Engineer: The target is the AMED_5909 family protein from Allokutzneria: MRVTTWSQAMGVRTLRDAHEAVRQLRPAPDAPLRDWRDFHERSAAVYTQVADVDRGHHHEALYWVNRDTERAHDFAQLIDRAIRGPR

The starting antibody Fv, numbered sequentially along its heavy (HC) and light (LC) chains, is: VH: EVKLEESGGGLVQPGGSMKLSCVASGFDLSYRFMNWVRQSPEKGLEWVAEIMLKSPGSGTHYAESVKGRFTISRDDSKSSVYLQMNNLRPEDTGIYYCTRTHFGAFKYWGQGTLVTVSA VL: DIVLTQSPASLAVSLGQRATISCRASESIESSGGGEFNWFQQKPGQPPKLLIYSASMLASGVPARFSGSGSGTDFSLNIHPMEEDDIAMYFCQQNFKMPQTFGGGTKLEIK

Predicted starting complex, target first:
Amino acid sequence: MRVTTWSQAMGVRTLRDAHEAVRQLRPAPDAPLRDWRDFHERSAAVYTQVADVDRGHHHEALYWVNRDTERAHDFAQLIDRAIRGPR
Amino acid sequence: EVKLEESGGGLVQPGGSMKLSCVASGFDLSYRFMNWVRQSPEKGLEWVAEIMLKSPGSGTHYAESVKGRFTISRDDSKSSVYLQMNNLRPEDTGIYYCTRTHFGAFKYWGQGTLVTVSA
Amino acid sequence: DIVLTQSPASLAVSLGQRATISCRASESIESSGGGEFNWFQQKPGQPPKLLIYSASMLASGVPARFSGSGSGTDFSLNIHPMEEDDIAMYFCQQNFKMPQTFGGGTKLEIK
């Protein structure tokens, strides 16, 4: 399945399809820090939804929710440092 | 400054139990995966257990070799992570490190605590 | 499980020359902007130290003589020029899929 929007990604019903959808929406390596933070936040939402509907993979989907949440926090910290400068 | 300090290691007989502690400072523990990684001359570096963020939480994962015997836990009020080890075997011998990720890489490590399981 | 195979297990390099350590993954590793594939240095009596994250990004405070490259299943760590301070064990590590795994290590020595 080809996925080009997060709205389409939120409609996937299996962990496998979530992985594929998230991969297709990954930013370019040199994308702004804000795009990477948003990517991880939106990816976490996709896995949160899949954890609820793909019950056979509930715990693994939650693992990916947590992983994306931690990464979004890491990018948010970098964005904050860029605004305020290094300390 | 991020700091991790392990304690609780020592000598124990096979079949015995031991609880390791890791005291964390310099960051909010609730926003981090925390992990135990062990090292022995025979097996090198081996991931042992992880505990997820407090929120959205919740859960733990274990290496197959320790499932059912080890339990990772956290106490955010004490800024601490624990590893309860039961039914210890000689192959569990090694230095146990508490680790924290940064962008998914194990950037922060404690000094390690030695666990020796010997008959 | 993703198996990481390092080669060589031991390597001796003359001062000033290039050291190259390889790590091959049993499955392709994809980046998501972070530490899905990393390199560590470990000196005797010390915990591992992060050298390279995201296959090629230098960790803070790591000298530019260290570099990482590769993607998919094949990754390399390069040290050039080789210095005495680089005598250590080196490990690759993946955090792309559960369970996280490490390579078997490479002992780097002065020839």

Analyst: Every structure and change in binding here is predicted, not measured.

Engineer: What does HC Tyr31→Asp, in CDR-H1, do?

Analyst: Predicted affinity is about unchanged. Aspartate rests against target His73 as tyrosine does, so this contact seems not to need an aromatic ring. The starting design remains the incumbent.

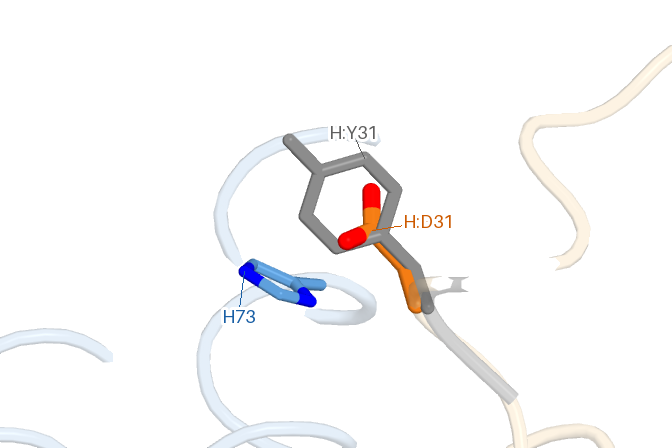
HC Tyr31→Asp beside target His73, with the old side chain gray, the new one orange and target residues blue. Here and below, any dashes link polar atoms that lie close in one sampled model; a bond that most other predictions lack is treated as absent in the text.

Engineer: And HC Tyr31→Lys?

Analyst: That mutant comes out far behind in the prediction, so tyrosine stays. Tyrosine lies against target His73, but the lysine mutant cannot be placed reliably. Positive charge may be unwelcome here, though there are no dependable contacts to show why.

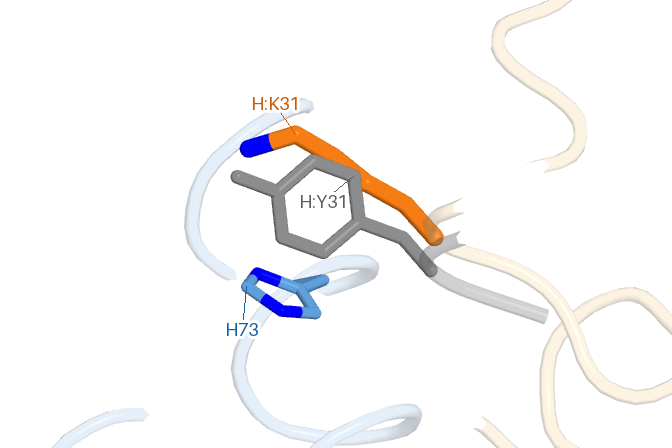
HC Tyr31→Lys with target His73.

Engineer: What about HC Phe103→Leu, in CDR-H3?

Analyst: It is expected to help and becomes the incumbent. Leucine keeps the backbone hydrogen bond to target Asp74 and the packing against Asp74, Phe75 and Leu78. Elsewhere, HC His102 meets target Asp74, while target Arg26 gains a salt bridge from LC Glu30 and a backbone hydrogen bond from LC Ser31. A smaller hydrophobic side chain may let neighboring loops settle closer.

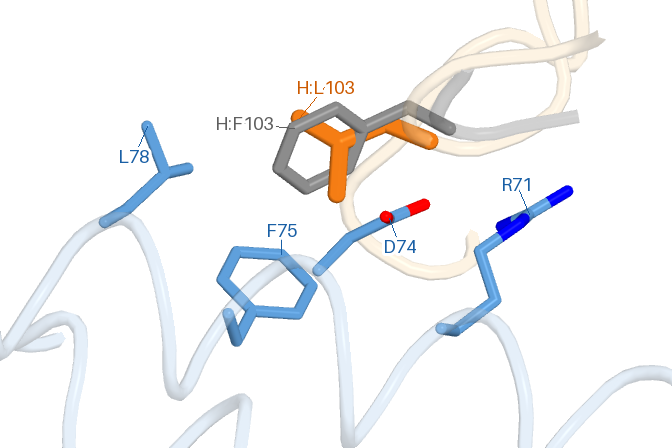
HC Phe103→Leu among target Arg71, Asp74, Phe75 and Leu78.

Engineer: On that background, how does HC Tyr31→Arg fare?

Analyst: Predicted affinity decreases, and the replacement is dropped. Tyrosine now only grazes target Glu70, and arginine merely brushes Glu70 and His73, forming no salt bridge. HC Leu53 loses its backbone hydrogen bond to target Asn66 and its contact with Thr69, and HC Pro56 leaves target Val65. Together with lysine, this suggests that position 31 tolerates positive charge poorly.

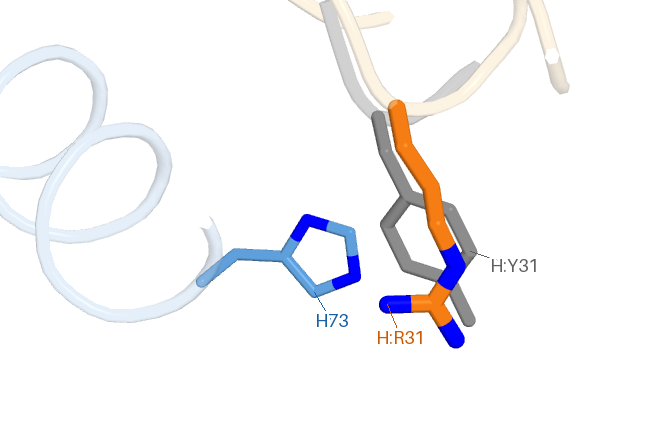
HC Tyr31→Arg near target His73.

Engineer: What happens with HC Leu53→Met, in CDR-H2?

Analyst: It comes out level in the prediction, leaving the incumbent in place. Leucine touches target Asn66, Thr69 and Glu70, with a backbone hydrogen bond to Asn66. Methionine keeps only the Asn66 packing, and HC Thr101 loses its hydrogen bond to target Glu70. The contacts do not explain why these losses cost so little.

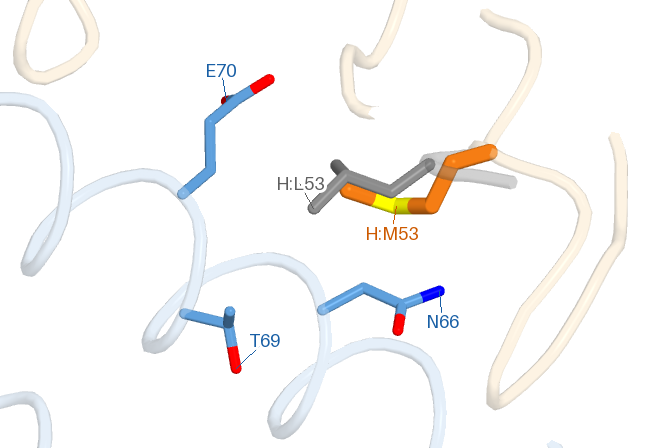
HC Leu53→Met with target Asn66, Thr69 and Glu70.

Engineer: And LC Ser32→Pro, in CDR-L1?

Analyst: This mutant outperforms the incumbent in silico and takes its place. Serine's backbone hydrogen bond to target His40 gives way to proline nestling against target His19, Val22 and Trp64. A nonpolar ring plausibly suits that largely hydrophobic patch, and may stiffen the loop. The heavy chain's contacts shift too: HC Glu50 hydrogen-bonds to target Tyr63 and HC Ser55 to target Asn66, while HC Leu53 loses its bond to target Asn66 and its packing against Thr69 and Glu70.

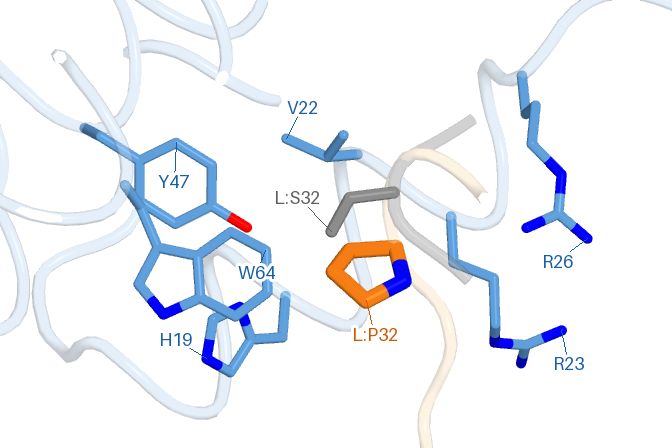
LC Ser32→Pro, with the old binder laid onto the new pose, among target His19, Val22, Arg23, Arg26, Tyr47 and Trp64.

Engineer: What does LC Gly35→Asp do in the same loop?

Analyst: It is expected to hurt, so glycine stays. Glycine skims target Arg67 and Arg71, but aspartate finds no lasting partner despite its complementary charge. Even losing a like-charge approach between LC Glu30 and target Glu20 does not compensate. Perhaps the loop needs glycine's backbone freedom.

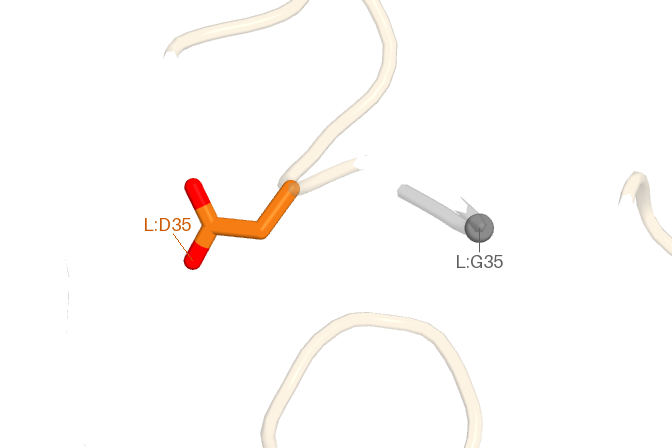
LC Gly35→Asp, with the old binder laid onto the new pose and no target residue close enough to draw.

Engineer: How about LC Gly33→Arg?

Analyst: Predicted affinity decreases sharply, and the incumbent stands. Glycine has only glancing contacts with target Arg26, Trp36, Phe39, His40 and Arg71. Arginine presses against target Phe39, His40 and Trp64, hydrogen-bonds to Tyr47 and forms a salt bridge with Asp68. However, HC Ser55 loses its bond to target Asn66, and LC Phe96 leaves target His19. Burying a positive charge near the target's arginines may cost more than the new contacts repay.

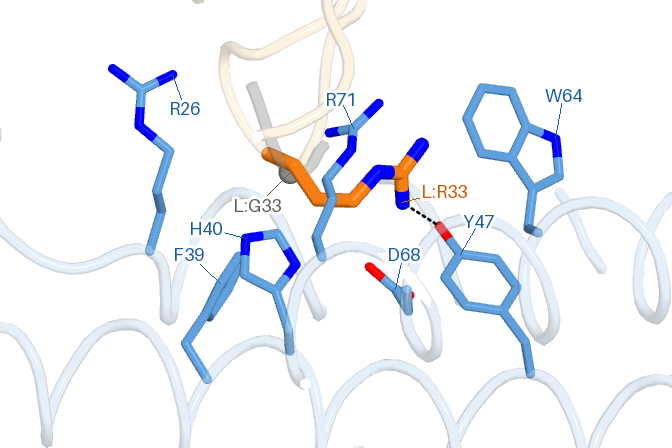
LC Gly33→Arg among target Arg26, Phe39, His40, Tyr47, Trp64, Asp68 and Arg71.

Engineer: And LC Gly33→Tyr?

Analyst: It comes out ahead in the prediction and is carried forward. Where glycine hardly reaches, tyrosine fits against target Phe39, His40, Trp64, Arg67, Asp68 and Arg71, hydrogen-bonding to both the side chain and backbone of Asp68. A neutral ring with a polar tip seems to suit this mixed aromatic and charged pocket. LC Pro32 also gains a backbone hydrogen bond to target Arg26, HC His102 takes over target Leu78 from HC Leu103, and LC Glu36 leaves target Trp64.

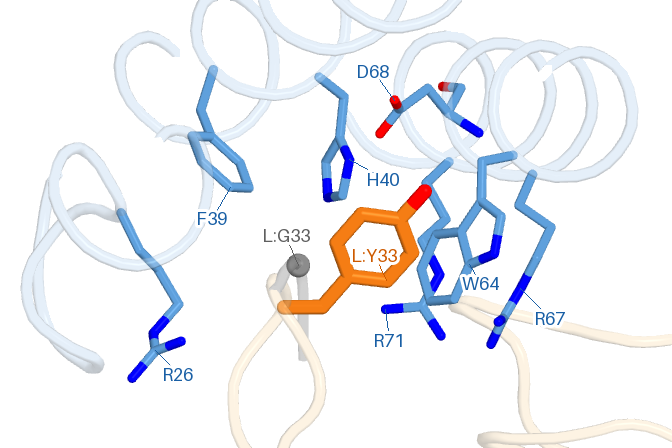
LC Gly33→Tyr among target Arg26, Phe39, His40, Trp64, Arg67, Asp68 and Arg71.

Engineer: What follows from HC Pro56→Thr, in CDR-H2?

Analyst: Predicted binding hardly moves, so proline stays. Proline sits against target Asn66 and Thr69, whereas threonine gives up Thr69 and adds a hydrogen bond to Asn66. HC Leu53 also regains its backbone bond to that residue. The polar gains may simply offset the lost packing.

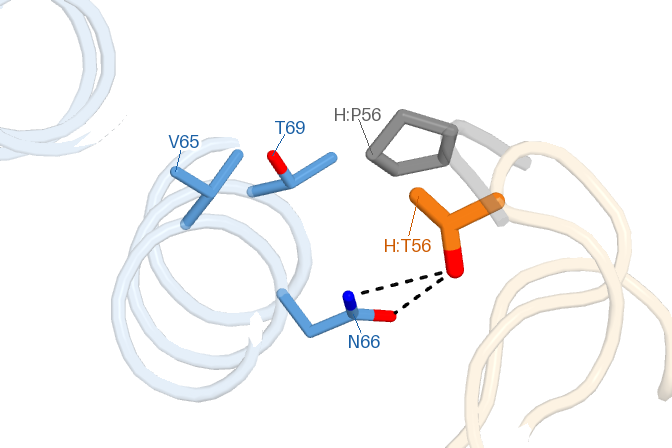
HC Pro56→Thr beside target Val65, Asn66 and Thr69.

Engineer: And HC His102→Leu, in CDR-H3?

Analyst: The two tie in silico, and histidine is retained. Histidine leans on target Leu78 and leucine on target Asp74, apparently an even exchange along the same helix.

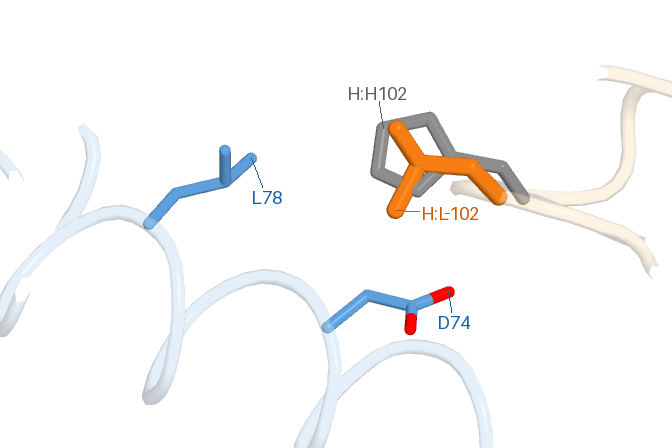
HC His102→Leu with target Asp74 and Leu78.

Engineer: What about LC Met57→Lys, in CDR-L2?

Analyst: It is expected to make little difference and is not adopted. Methionine has no stable target contact, and lysine only grazes target Pro29, so the position looks peripheral.

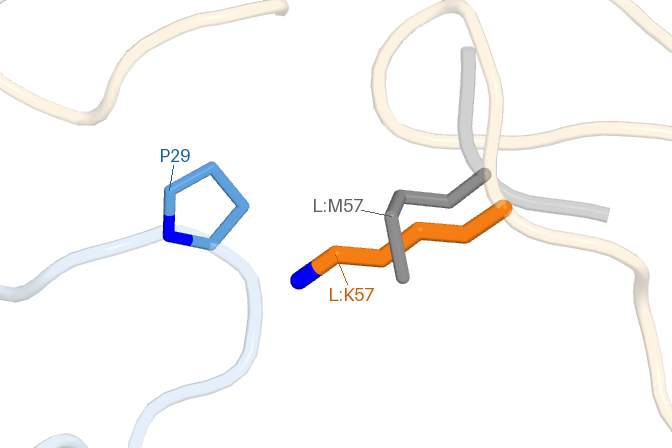
LC Met57→Lys near target Pro29.

Engineer: How does HC Pro56→Val compare?

Analyst: It roughly matches the incumbent in the prediction, without displacing it. Valine keeps proline's contact with target Asn66 but not Thr69, and HC Glu50 loses its hydrogen bond to target Tyr63. Neither lost contact appears decisive.

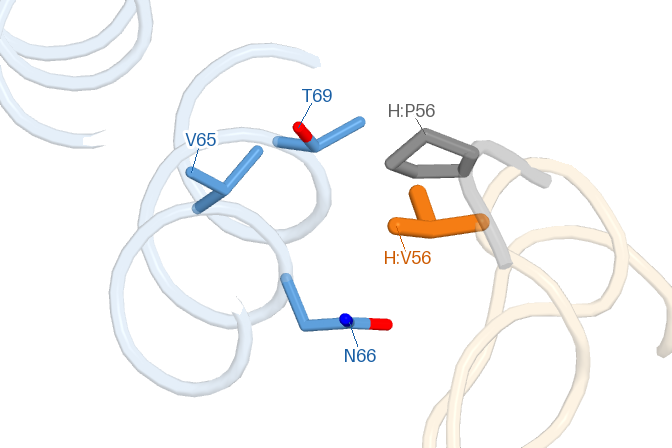
HC Pro56→Val beside target Val65, Asn66 and Thr69.

Engineer: And HC Phe33→His, in CDR-H1?

Analyst: Predicted affinity holds about steady, and phenylalanine stays. Its ring spans target Tyr63, Asn66, Arg67 and Glu70. Histidine covers only Asn66 and Glu70, keeps the backbone bond to Glu70 and adds a hydrogen bond to Asn66's backbone. That may balance the reduced packing and a lost bond between HC Glu50 and target Tyr63.

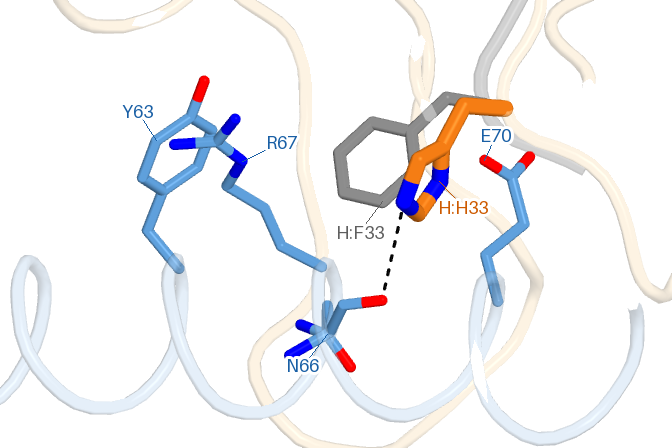
HC Phe33→His among target Tyr63, Asn66, Arg67 and Glu70.

Engineer: What does HC Ser55→Leu, in CDR-H2, do?

Analyst: It is about neutral in silico, so serine remains. Serine lightly touches target Asn66 and Thr69, while leucine settles against Thr69, probably too small a surface to reward a larger hydrophobic group.

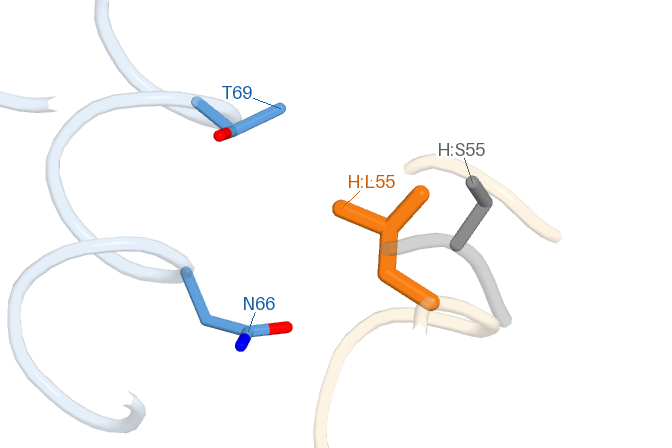
HC Ser55→Leu with target Asn66 and Thr69.

Engineer: And HC Pro56→Ser?

Analyst: The prediction is essentially a draw, and the incumbent stays. A hydrogen bond to target Asn66 replaces proline's packing against Asn66 and Thr69. With threonine and valine, this suggests the position accepts various compact side chains.

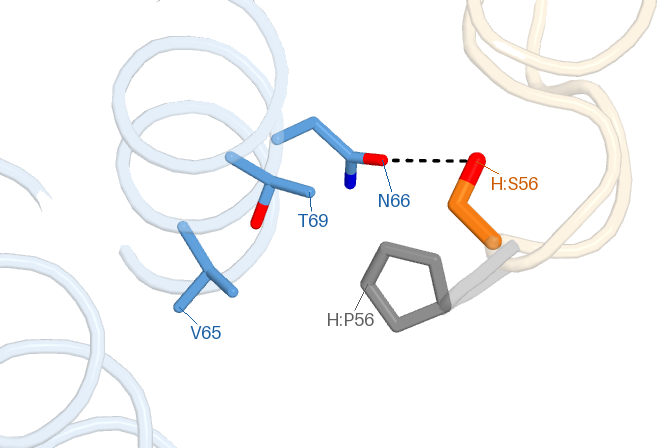
HC Pro56→Ser beside target Val65, Asn66 and Thr69.

Engineer: How does LC Pro32→Val fare?

Analyst: It underperforms in silico, so proline is kept. Both residues touch target His19, Val22 and Trp64 and make a backbone hydrogen bond to Arg26, so the contacts do not explain the gap. Proline may contribute a backbone constraint that neither valine nor serine supplies.

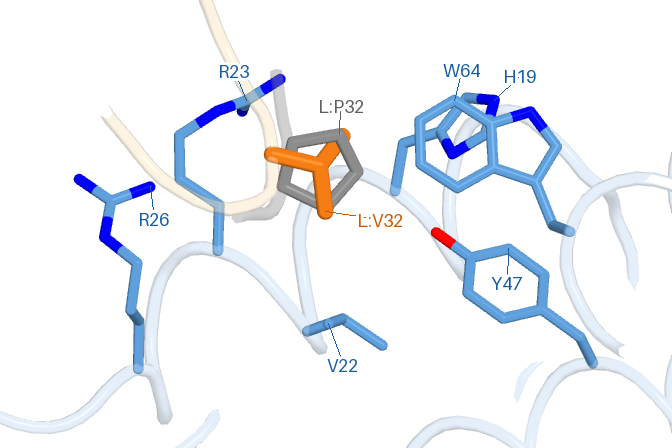
LC Pro32→Val among target His19, Val22, Arg23, Arg26, Tyr47 and Trp64.

Engineer: What about HC Leu53→Met on the present incumbent?

Analyst: Again, predicted affinity is about the same, and leucine stays. This time methionine preserves leucine's contacts with target Thr69 and Glu70 and adds Asn66, which also gains a backbone hydrogen bond from HC Gly57. Since neither losing nor gaining contacts shifts the outcome, the exact packing here seems to matter little.

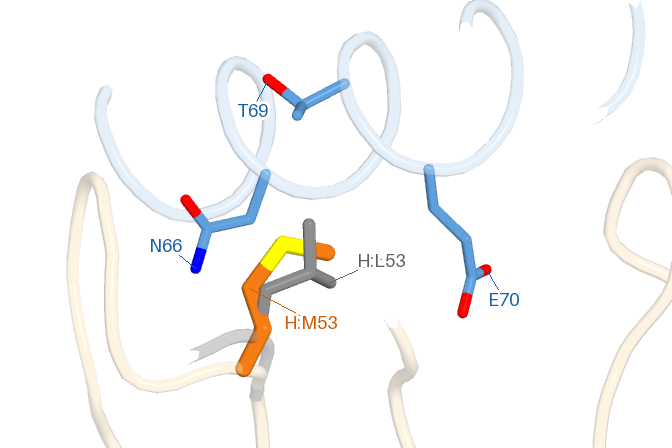
HC Leu53→Met with target Asn66, Thr69 and Glu70.

Engineer: Which design is best overall?

Analyst: HC Phe103→Leu + LC Ser32→Pro + LC Gly33→Tyr comes out far ahead of the start in the prediction, with a confidently modelled interface: VH: EVKLEESGGGLVQPGGSMKLSCVASGFDLSYRFMNWVRQSPEKGLEWVAEIMLKSPGSGTHYAESVKGRFTISRDDSKSSVYLQMNNLRPEDTGIYYCTRTHLGAFKYWGQGTLVTVSA VL: DIVLTQSPASLAVSLGQRATISCRASESIESPYGGEFNWFQQKPGQPPKLLIYSASMLASGVPARFSGSGSGTDFSLNIHPMEEDDIAMYFCQQNFKMPQTFGGGTKLEIK

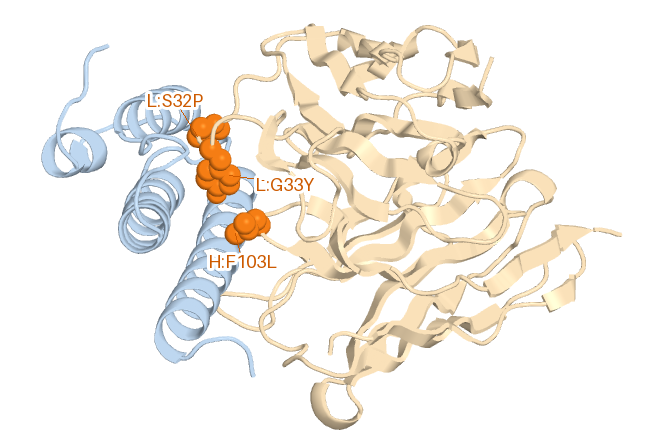
The final complex, with the target pale blue, the binder pale orange and side chains that differ from the start as orange spheres.

Engineer: What does this target want from a binder?

Analyst: The predictions favor proline at LC 32 against target His19, Val22 and Trp64, tyrosine at LC 33 reaching target Asp68, and leucine over phenylalanine at HC 103 beside target Asp74 and Phe75. These sit alongside salt bridges from HC Arg32 to target Glu70 and Asp74 and from LC Glu36 to target Arg67 and Arg71, plus packing around target Tyr63 by HC Phe33, HC Met52 and LC Met98.

HC 33, 53, 55, 56 and 102 and LC 57 tolerate the replacements tried, without predicted gain. The predictions disfavor positive charge at HC 31, arginine at LC 33, aspartate at LC 35 and giving up proline at LC 32. Extra contacts alone are a poor guide to predicted affinity: the side chain apparently has to suit both its pocket and its loop.